Nanobody recognition of the putative monooxygenase ycnE

The target was the putative monooxygenase ycnE from Bacillota: MITIIAKFNVLNGSVDEFKKCAVNVVRDTRKEKGNLAYKIYQSREDATKFTFIEEWLNDTAIEQHNNAKHFLQFLEDIKPLTEGDVQIEQLIKVPSVFC

The starting nanobody, numbered sequentially along its chain, was: EVQLLESGGGLVQPGGSLRLSCAASGFISGTLLMSWVRQAPGKGPEWVSGISGSSGTTYYADSVQGRFTISRDNSKNTLYLQMNSLRAEDTAVYYCARVTIYVLLRGSVGGNIVSRGQGTLVTVSS

Predicted complex (target, then binder):
Amino acid sequence: MITIIAKFNVLNGSVDEFKKCAVNVVRDTRKEKGNLAYKIYQSREDATKFTFIEEWLNDTAIEQHNNAKHFLQFLEDIKPLTEGDVQIEQLIKVPSVFC
Amino acid sequence: EVQLLESGGGLVQPGGSLRLSCAASGFISGTLLMSWVRQAPGKGPEWVSGISGSSGTTYYADSVQGRFTISRDNSKNTLYLQMNSLRAEDTAVYYCARVTIYVLLRGSVGGNIVSRGQGTLVTVSS
Repeated sequence: MITIIAKFNVLNGSVDEFKKCAVNVVRDTRKEKGNLAYKIYQSREDATKFTFIEEWLNDTAIEQHNNAKHFLQFLEDIKPLTEGDVQIEQLIKVPSVFC
Repeated sequence: EVQLLESGGGLVQPGGSLRLSCAASGFISGTLLMSWVRQAPGKGPEWVSGISGSSGTTYYADSVQGRFTISRDNSKNTLYLQMNSLRAEDTAVYYCARVTIYVLLRGSVGGNIVSRGQGTLVTVSS
């Protein structure tokens, strides 16, 4: 299981349109067999900051997502709505028995 | 640790061709594209092309579309870039790199580079 955090900077004035794009990609991504969770959050401190929190079965699931038409279309649709780099981090859970 | 070693750079005339190679000690599939990134003197890095680790889907920057071809040989863990119809503006150090899929959102690599090699110089000049 792999957790992904992806943070986007949305242009002022594009927030409502970005939300529409994000809701659509969330809906379609949740249909993917290897997707365990896919959620979009808006920062409480800065309404232009958005974070996807994603959970994937394995690397193959992530690669299938990266090739999915709905994801590639999402990237095209948000290009004029966003600025800067996407900040991304891949995480694995620390086992509860590690101690 | 993943190690990336580029080769195949050199001096070539405009309109010429070169093939770059990158030996890798391991490909990581998932969110990463095996990519070529270039940096011209005095400029920031520019993503050129990428290939998906498992599907083999290829991606190109607009500036090289139709002229460059990315490929890989999984048996050798080797990434290639075939560069045709070279132009003076293609002059740069070319890096083999592991980048996030979000490079497709923007042409500048910024924080999208996870790792890269030392680079190989391509000079396109008369």

All structures and outcomes described here were predicted by computation, and none was measured experimentally.

1. The binder edits T57L in CDR2 and G110R in CDR3 were together expected to hurt greatly. T57 had only grazed target N67, and G110 target D85. With both side chains enlarged, the nanobody could not be placed reliably on the target, and neither edit could be blamed alone. The starting sequence remained the working design.

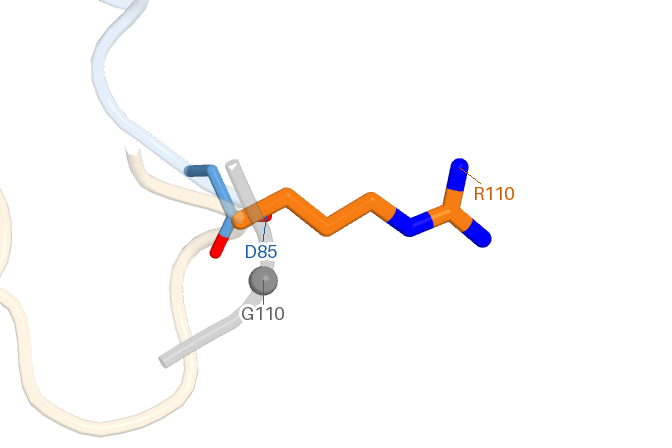
G110R is overlaid on the earlier pose near target D85, with the old residue gray, the new one orange and the target blue. Each close-up shows one of several predicted models, with close polar atoms joined by dashes; only those that persist from model to model count as bonds in the text.

2. L104Y in CDR3 was also expected to hurt badly. The leucine had lain at the fringe of target L72, L75 and K79, whereas the tyrosine variant had no dependable binding mode. Light contact evidently did not guarantee room for a larger, more polar ring.

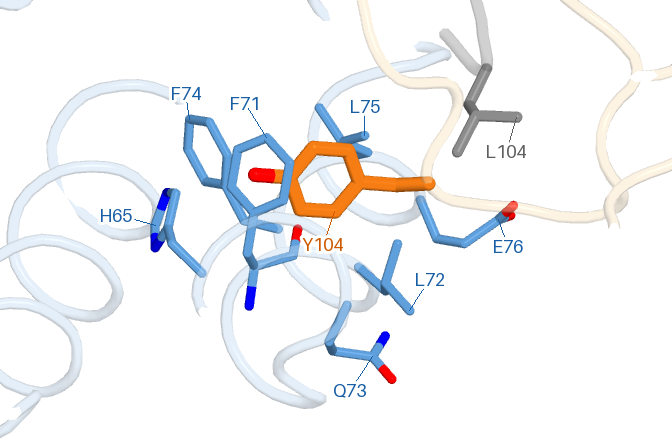
L104Y is overlaid on the earlier pose beside target F71, L72 and L75.

3. T57S was expected to make little difference and was not kept. Serine brushed target N67 just as threonine had, suggesting that the threonine's methyl group contributed little.

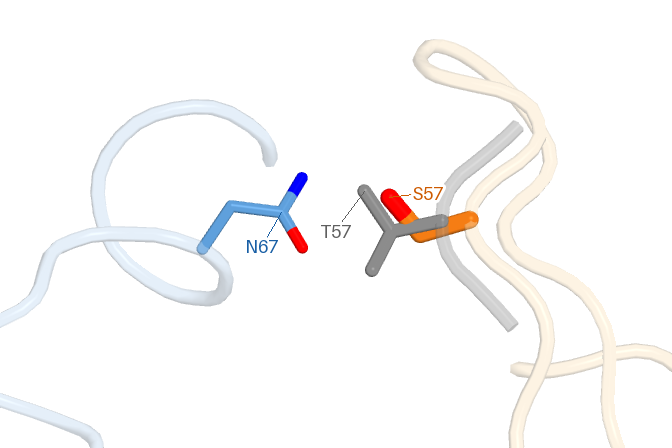
T57S is shown with target N67.

4. T31S in CDR1 was expected to help, and it entered the working design. Threonine had rested against target I62 and Q90, hydrogen-bonding to the latter. Serine kept that bond and the I62 contact, and added a hydrogen bond to target D59 and a backbone bond to target N66. Binder S29 also bonded to D59, although binder S54 lost its packing against target E63. Removing the methyl group may have let the loop settle closer.

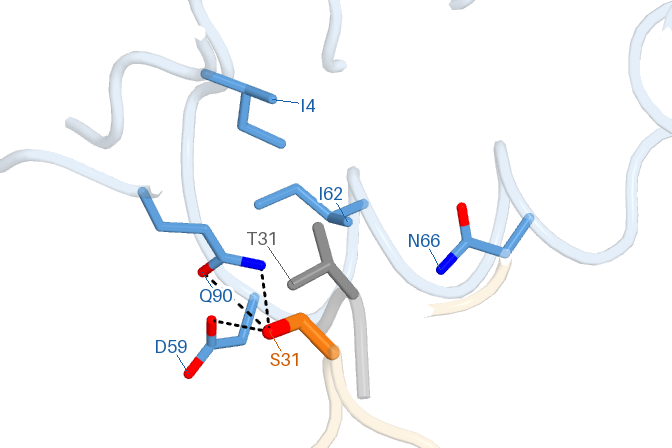
T31S is shown among target D59, I62, N66 and Q90.

5. The CDR3 edit L105W was expected to hurt severely. Leucine had leaned on target I78 and K79. Tryptophan additionally reached target F8, L75, T82 and V86 and hydrogen-bonded to T82, while binder S55 lost its bond to target N67. The richer local contacts did not explain the result, though the bulky ring may have disturbed the overall fit.

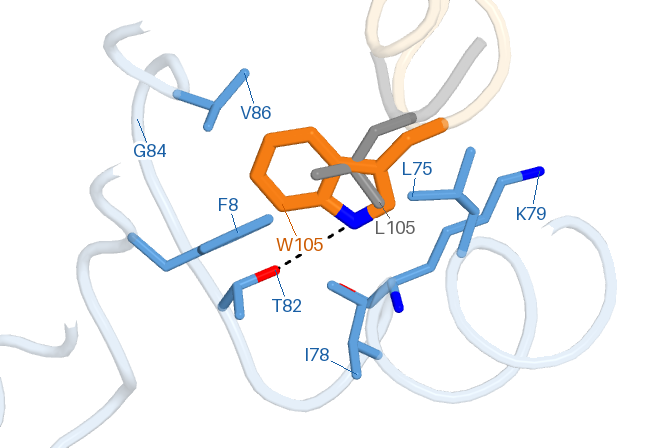
L105W appears with target F8, L75, I78, K79, T82 and V86.

6. At the same position, L105H was likewise expected to hurt greatly. Leucine's contacts with target I78 and K79 gave way to an uncertain complex. Taken with the previous round, this suggested that the patch preferred a moderately sized aliphatic side chain to a flat ring bearing a polar nitrogen.

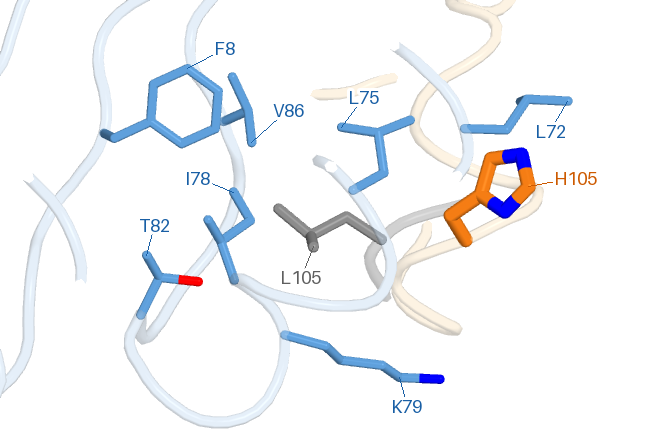
L105H is drawn beside target L75, I78 and K79.

7. Y102W in CDR3 was expected to hurt. Tyrosine had nestled among target A6, F8, F71, L75, V86 and I88, and tryptophan kept all but A6. Binder L104 gained contact with target L75 and binder S108 bonded to target D85, but binder T100 lost its packing against I88. The wider ring seemed to fit this hydrophobic pocket only by shifting the loop.

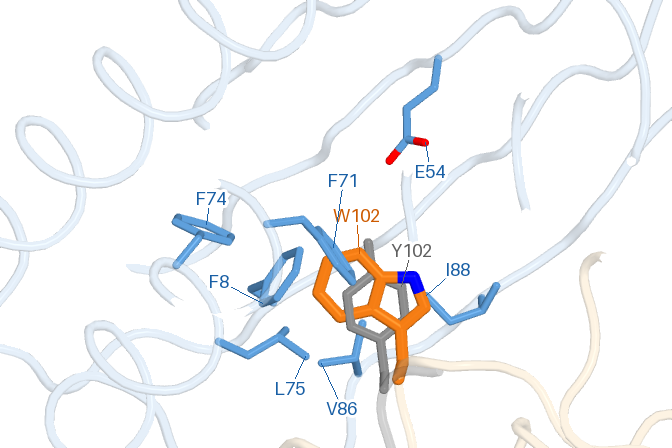
Y102W is shown among target F8, F71, L75, V86 and I88.

8. With Y102L, the change was expected to hurt badly. No trustworthy arrangement replaced tyrosine's fit in the target pocket around F8 and F71. Hydrophobicity alone appeared insufficient, perhaps because leucine lacked the reach and flat face of an aromatic ring.

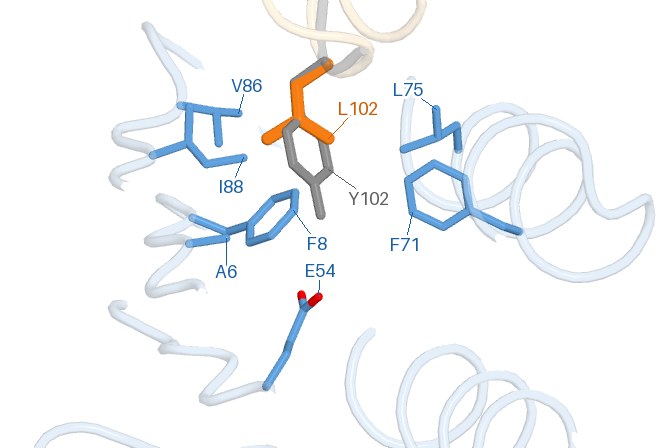
Y102L appears with target A6, F8, F71, L75, V86 and I88.

9. S31D was expected to hurt, so serine stayed. Aspartate touched and hydrogen-bonded to target Q90 but gave up serine's contacts with target D59, I62 and N66. Binder S29 also lost its bond to D59, and binder Y102 its contact with target A6. Repulsion between the new carboxylate and D59 was a plausible cause.

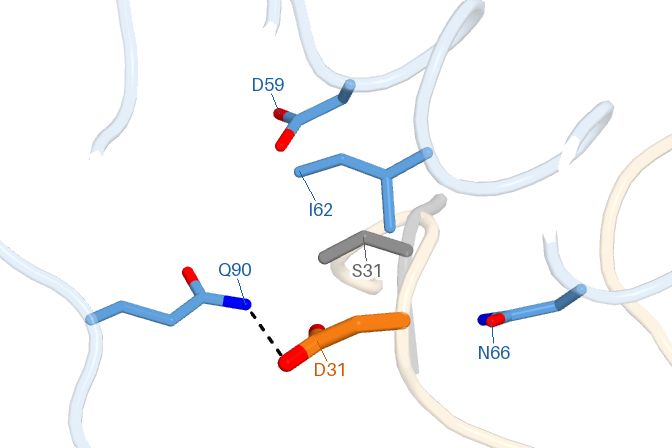
S31D is drawn with target D59, I62, N66 and Q90.

10. Together, S54D in CDR2 and G111N in CDR3 were expected to leave matters about the same, and they were not retained. Aspartate kept the backbone bond to target E63 but replaced serine's side-chain bond with a close approach of like charges. Asparagine lost glycine's backbone bond to target D85 and only skimmed target D85 and Q87. These apparently unfavorable changes did not account for the neutral outcome.

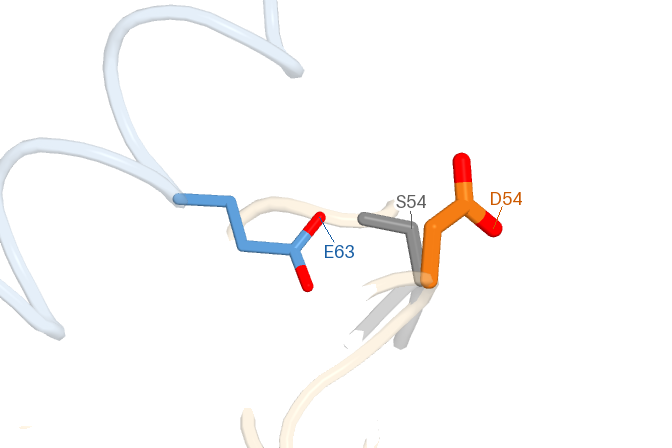
S54D is shown next to target E63.

11. The pairing of S55D in CDR2 with G110H was expected to hurt severely. S55 had made a backbone bond to target E63 and a hydrogen bond to target N67, while G110 had scarcely met target D85. The variant could not be positioned with confidence. Either an acid near E63 or added bulk at binder position 110 could have been responsible.

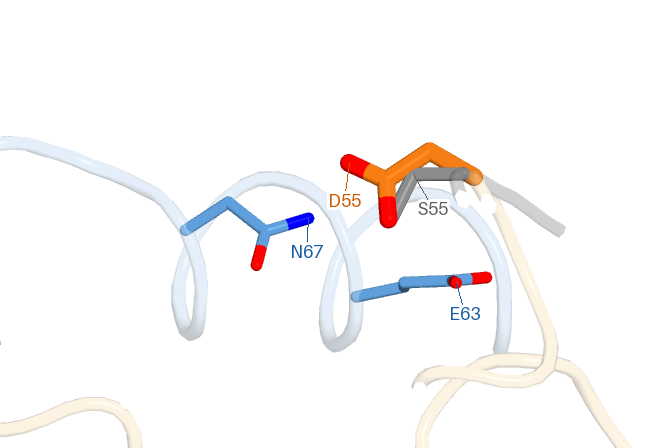
S55D is overlaid on the earlier pose near target E63 and N67.

12. S54H and L104D, made together, were expected to hurt greatly. Serine had hydrogen-bonded to target E63, and leucine had bordered target L72, L75 and K79. Their replacements yielded no reliable complex. A carboxylate beside the target's leucines may have been costly, but the round did not separate the edits.

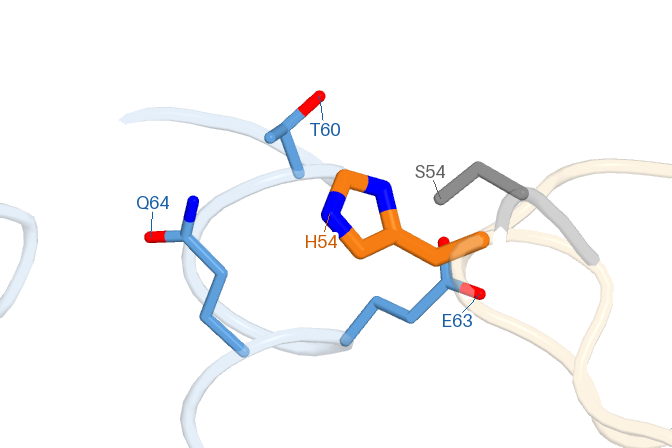
S54H is overlaid on the earlier pose beside target T60, E63 and Q64.

13. The combination of S31M and S54R was expected to help, and both edits joined the working design. Methionine exchanged serine's hydrogen bonds and its contact with target I62 for packing against target I88 and Q90. Arginine lost serine's side-chain bond to target E63, kept the backbone bond, and lay along target T60 and E63. Binder G30 gained a backbone bond to target N66, while binder S29 released target D59. Broader packing may have outweighed the lost bonds, although neither edit could be credited alone.

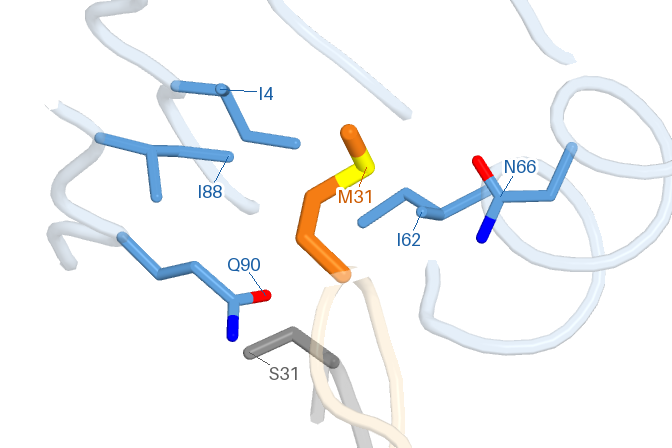
S31M appears with target I4, I62, N66, I88 and Q90, with the old binder overlaid on the new pose.

14. G53H in CDR2 was expected to help as well and was carried forward. Glycine had made a backbone bond to target E63, which histidine merely grazed. However, the neighboring binder residue R54 now formed a salt bridge with E63. The benefit was therefore probably indirect, with the less flexible residue shaping the loop so that the opposite charges met.

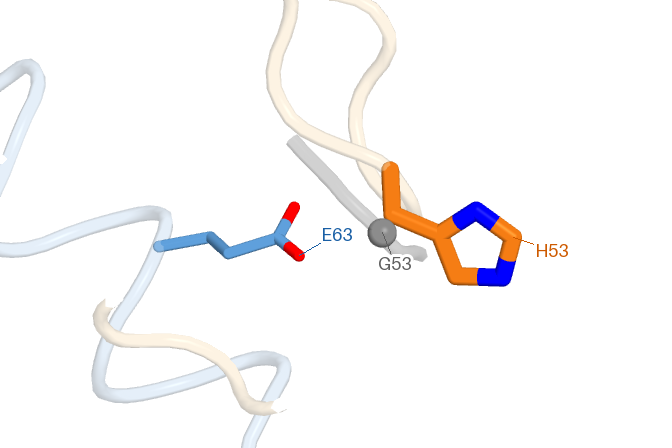
G53H is drawn beside target E63.

15. Y102I was expected to hurt badly. Tyrosine had been seated against target F8, F71, L75, V86 and I88, and with isoleucine the binding mode became uncertain. As with leucine, a short, branched side chain seemed unable to fill the space occupied by the ring.

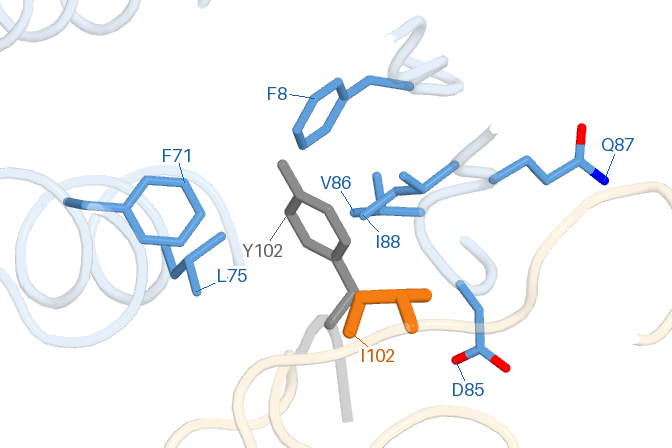
Y102I is shown among target F8, F71, L75, V86 and I88.

16. The adjacent edit I101F was expected to hurt severely. Phenylalanine preserved isoleucine's contacts with target N66 and F71 and added target L72. Meanwhile, binder R54 gained contact with target T60 but lost its salt bridge to target E63. The larger side chain may have shifted the nanobody at the expense of CDR2.

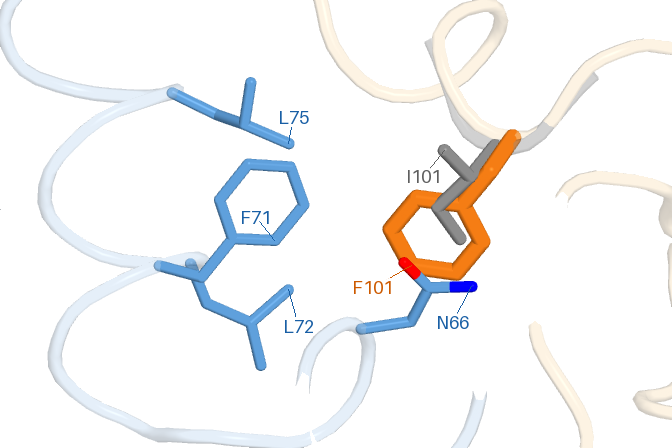
I101F appears with target N66, F71, L72 and L75.

17. S55D combined with the CDR3 edit R106K was expected to hurt greatly, leaving the working design unchanged. Aspartate bonded to target N67, as did binder Y59, but it replaced serine's bonds to target E63 with a nearby like charge. Binder R54 lost both its E63 salt bridge and its contact with target D59. R106 had hydrogen-bonded to the backbones of target T82 and G84 and the side chain of T82, while resting on target E83. Lysine kept the positive charge yet only brushed target K79. Either disruption could have driven the result.

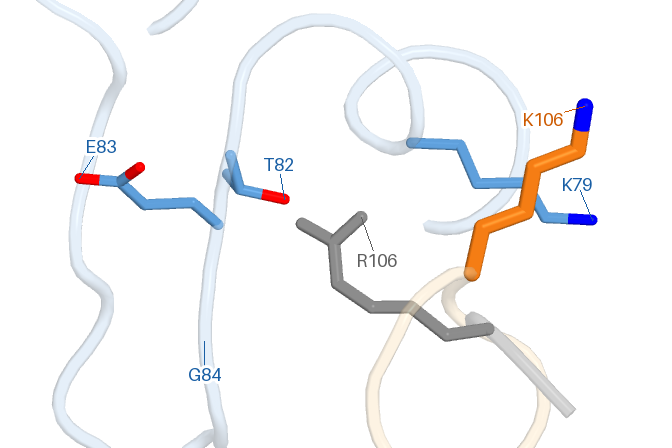
R106K is drawn with target K79, T82, E83 and G84.

The best design came from round 14 and carried T31M, G53H and S54R relative to the start. Together these edits were expected to help greatly, and the interface was predicted with confidence.

Its sequence was: EVQLLESGGGLVQPGGSLRLSCAASGFISGMLLMSWVRQAPGKGPEWVSGISHRSGTTYYADSVQGRFTISRDNSKNTLYLQMNSLRAEDTAVYYCARVTIYVLLRGSVGGNIVSRGQGTLVTVSS

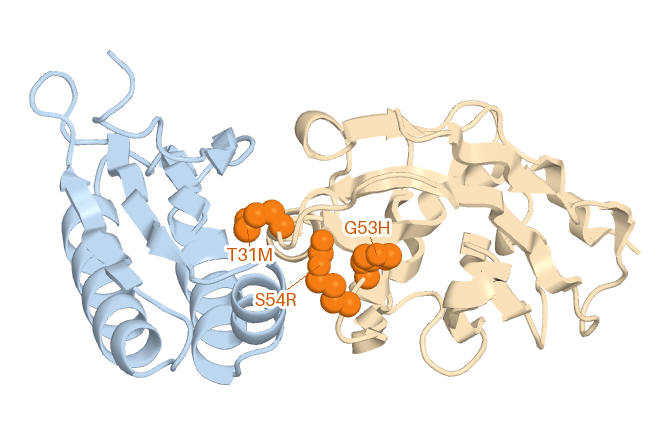
The whole complex shows the target in pale blue and the binder in pale orange, with side chains changed from the start as orange spheres.

The predictions favored a binder that filled the target's hydrophobic pocket with CDR3. Binder position 102 called for an aromatic ring, preferably tyrosine, against target F8, F71, L75, V86 and I88, flanked by the binder's aliphatic I101 and L105. Binder R106 supplied hydrogen bonds to the target loop from T82 to G84, though it was never changed alone.

At the target's acidic D59 and E63, the favored arrangement was binder R54, which bridged to both in the final model, with H53 beside it and S55 bonding to E63. Binder position 31 suited either a hydrogen-bonding serine or, alongside R54, a methionine lying against target I4, I62, I88 and Q90.

The predictions disfavored the rings tried at binder positions 101, 104 and 105, leucine or isoleucine at 102, and aspartate at 31. Aspartate at 55 and larger residues at 110 were also suspect, although they appeared only in paired edits. Extra contacts from a bulkier side chain were not in themselves a sign of better predicted binding.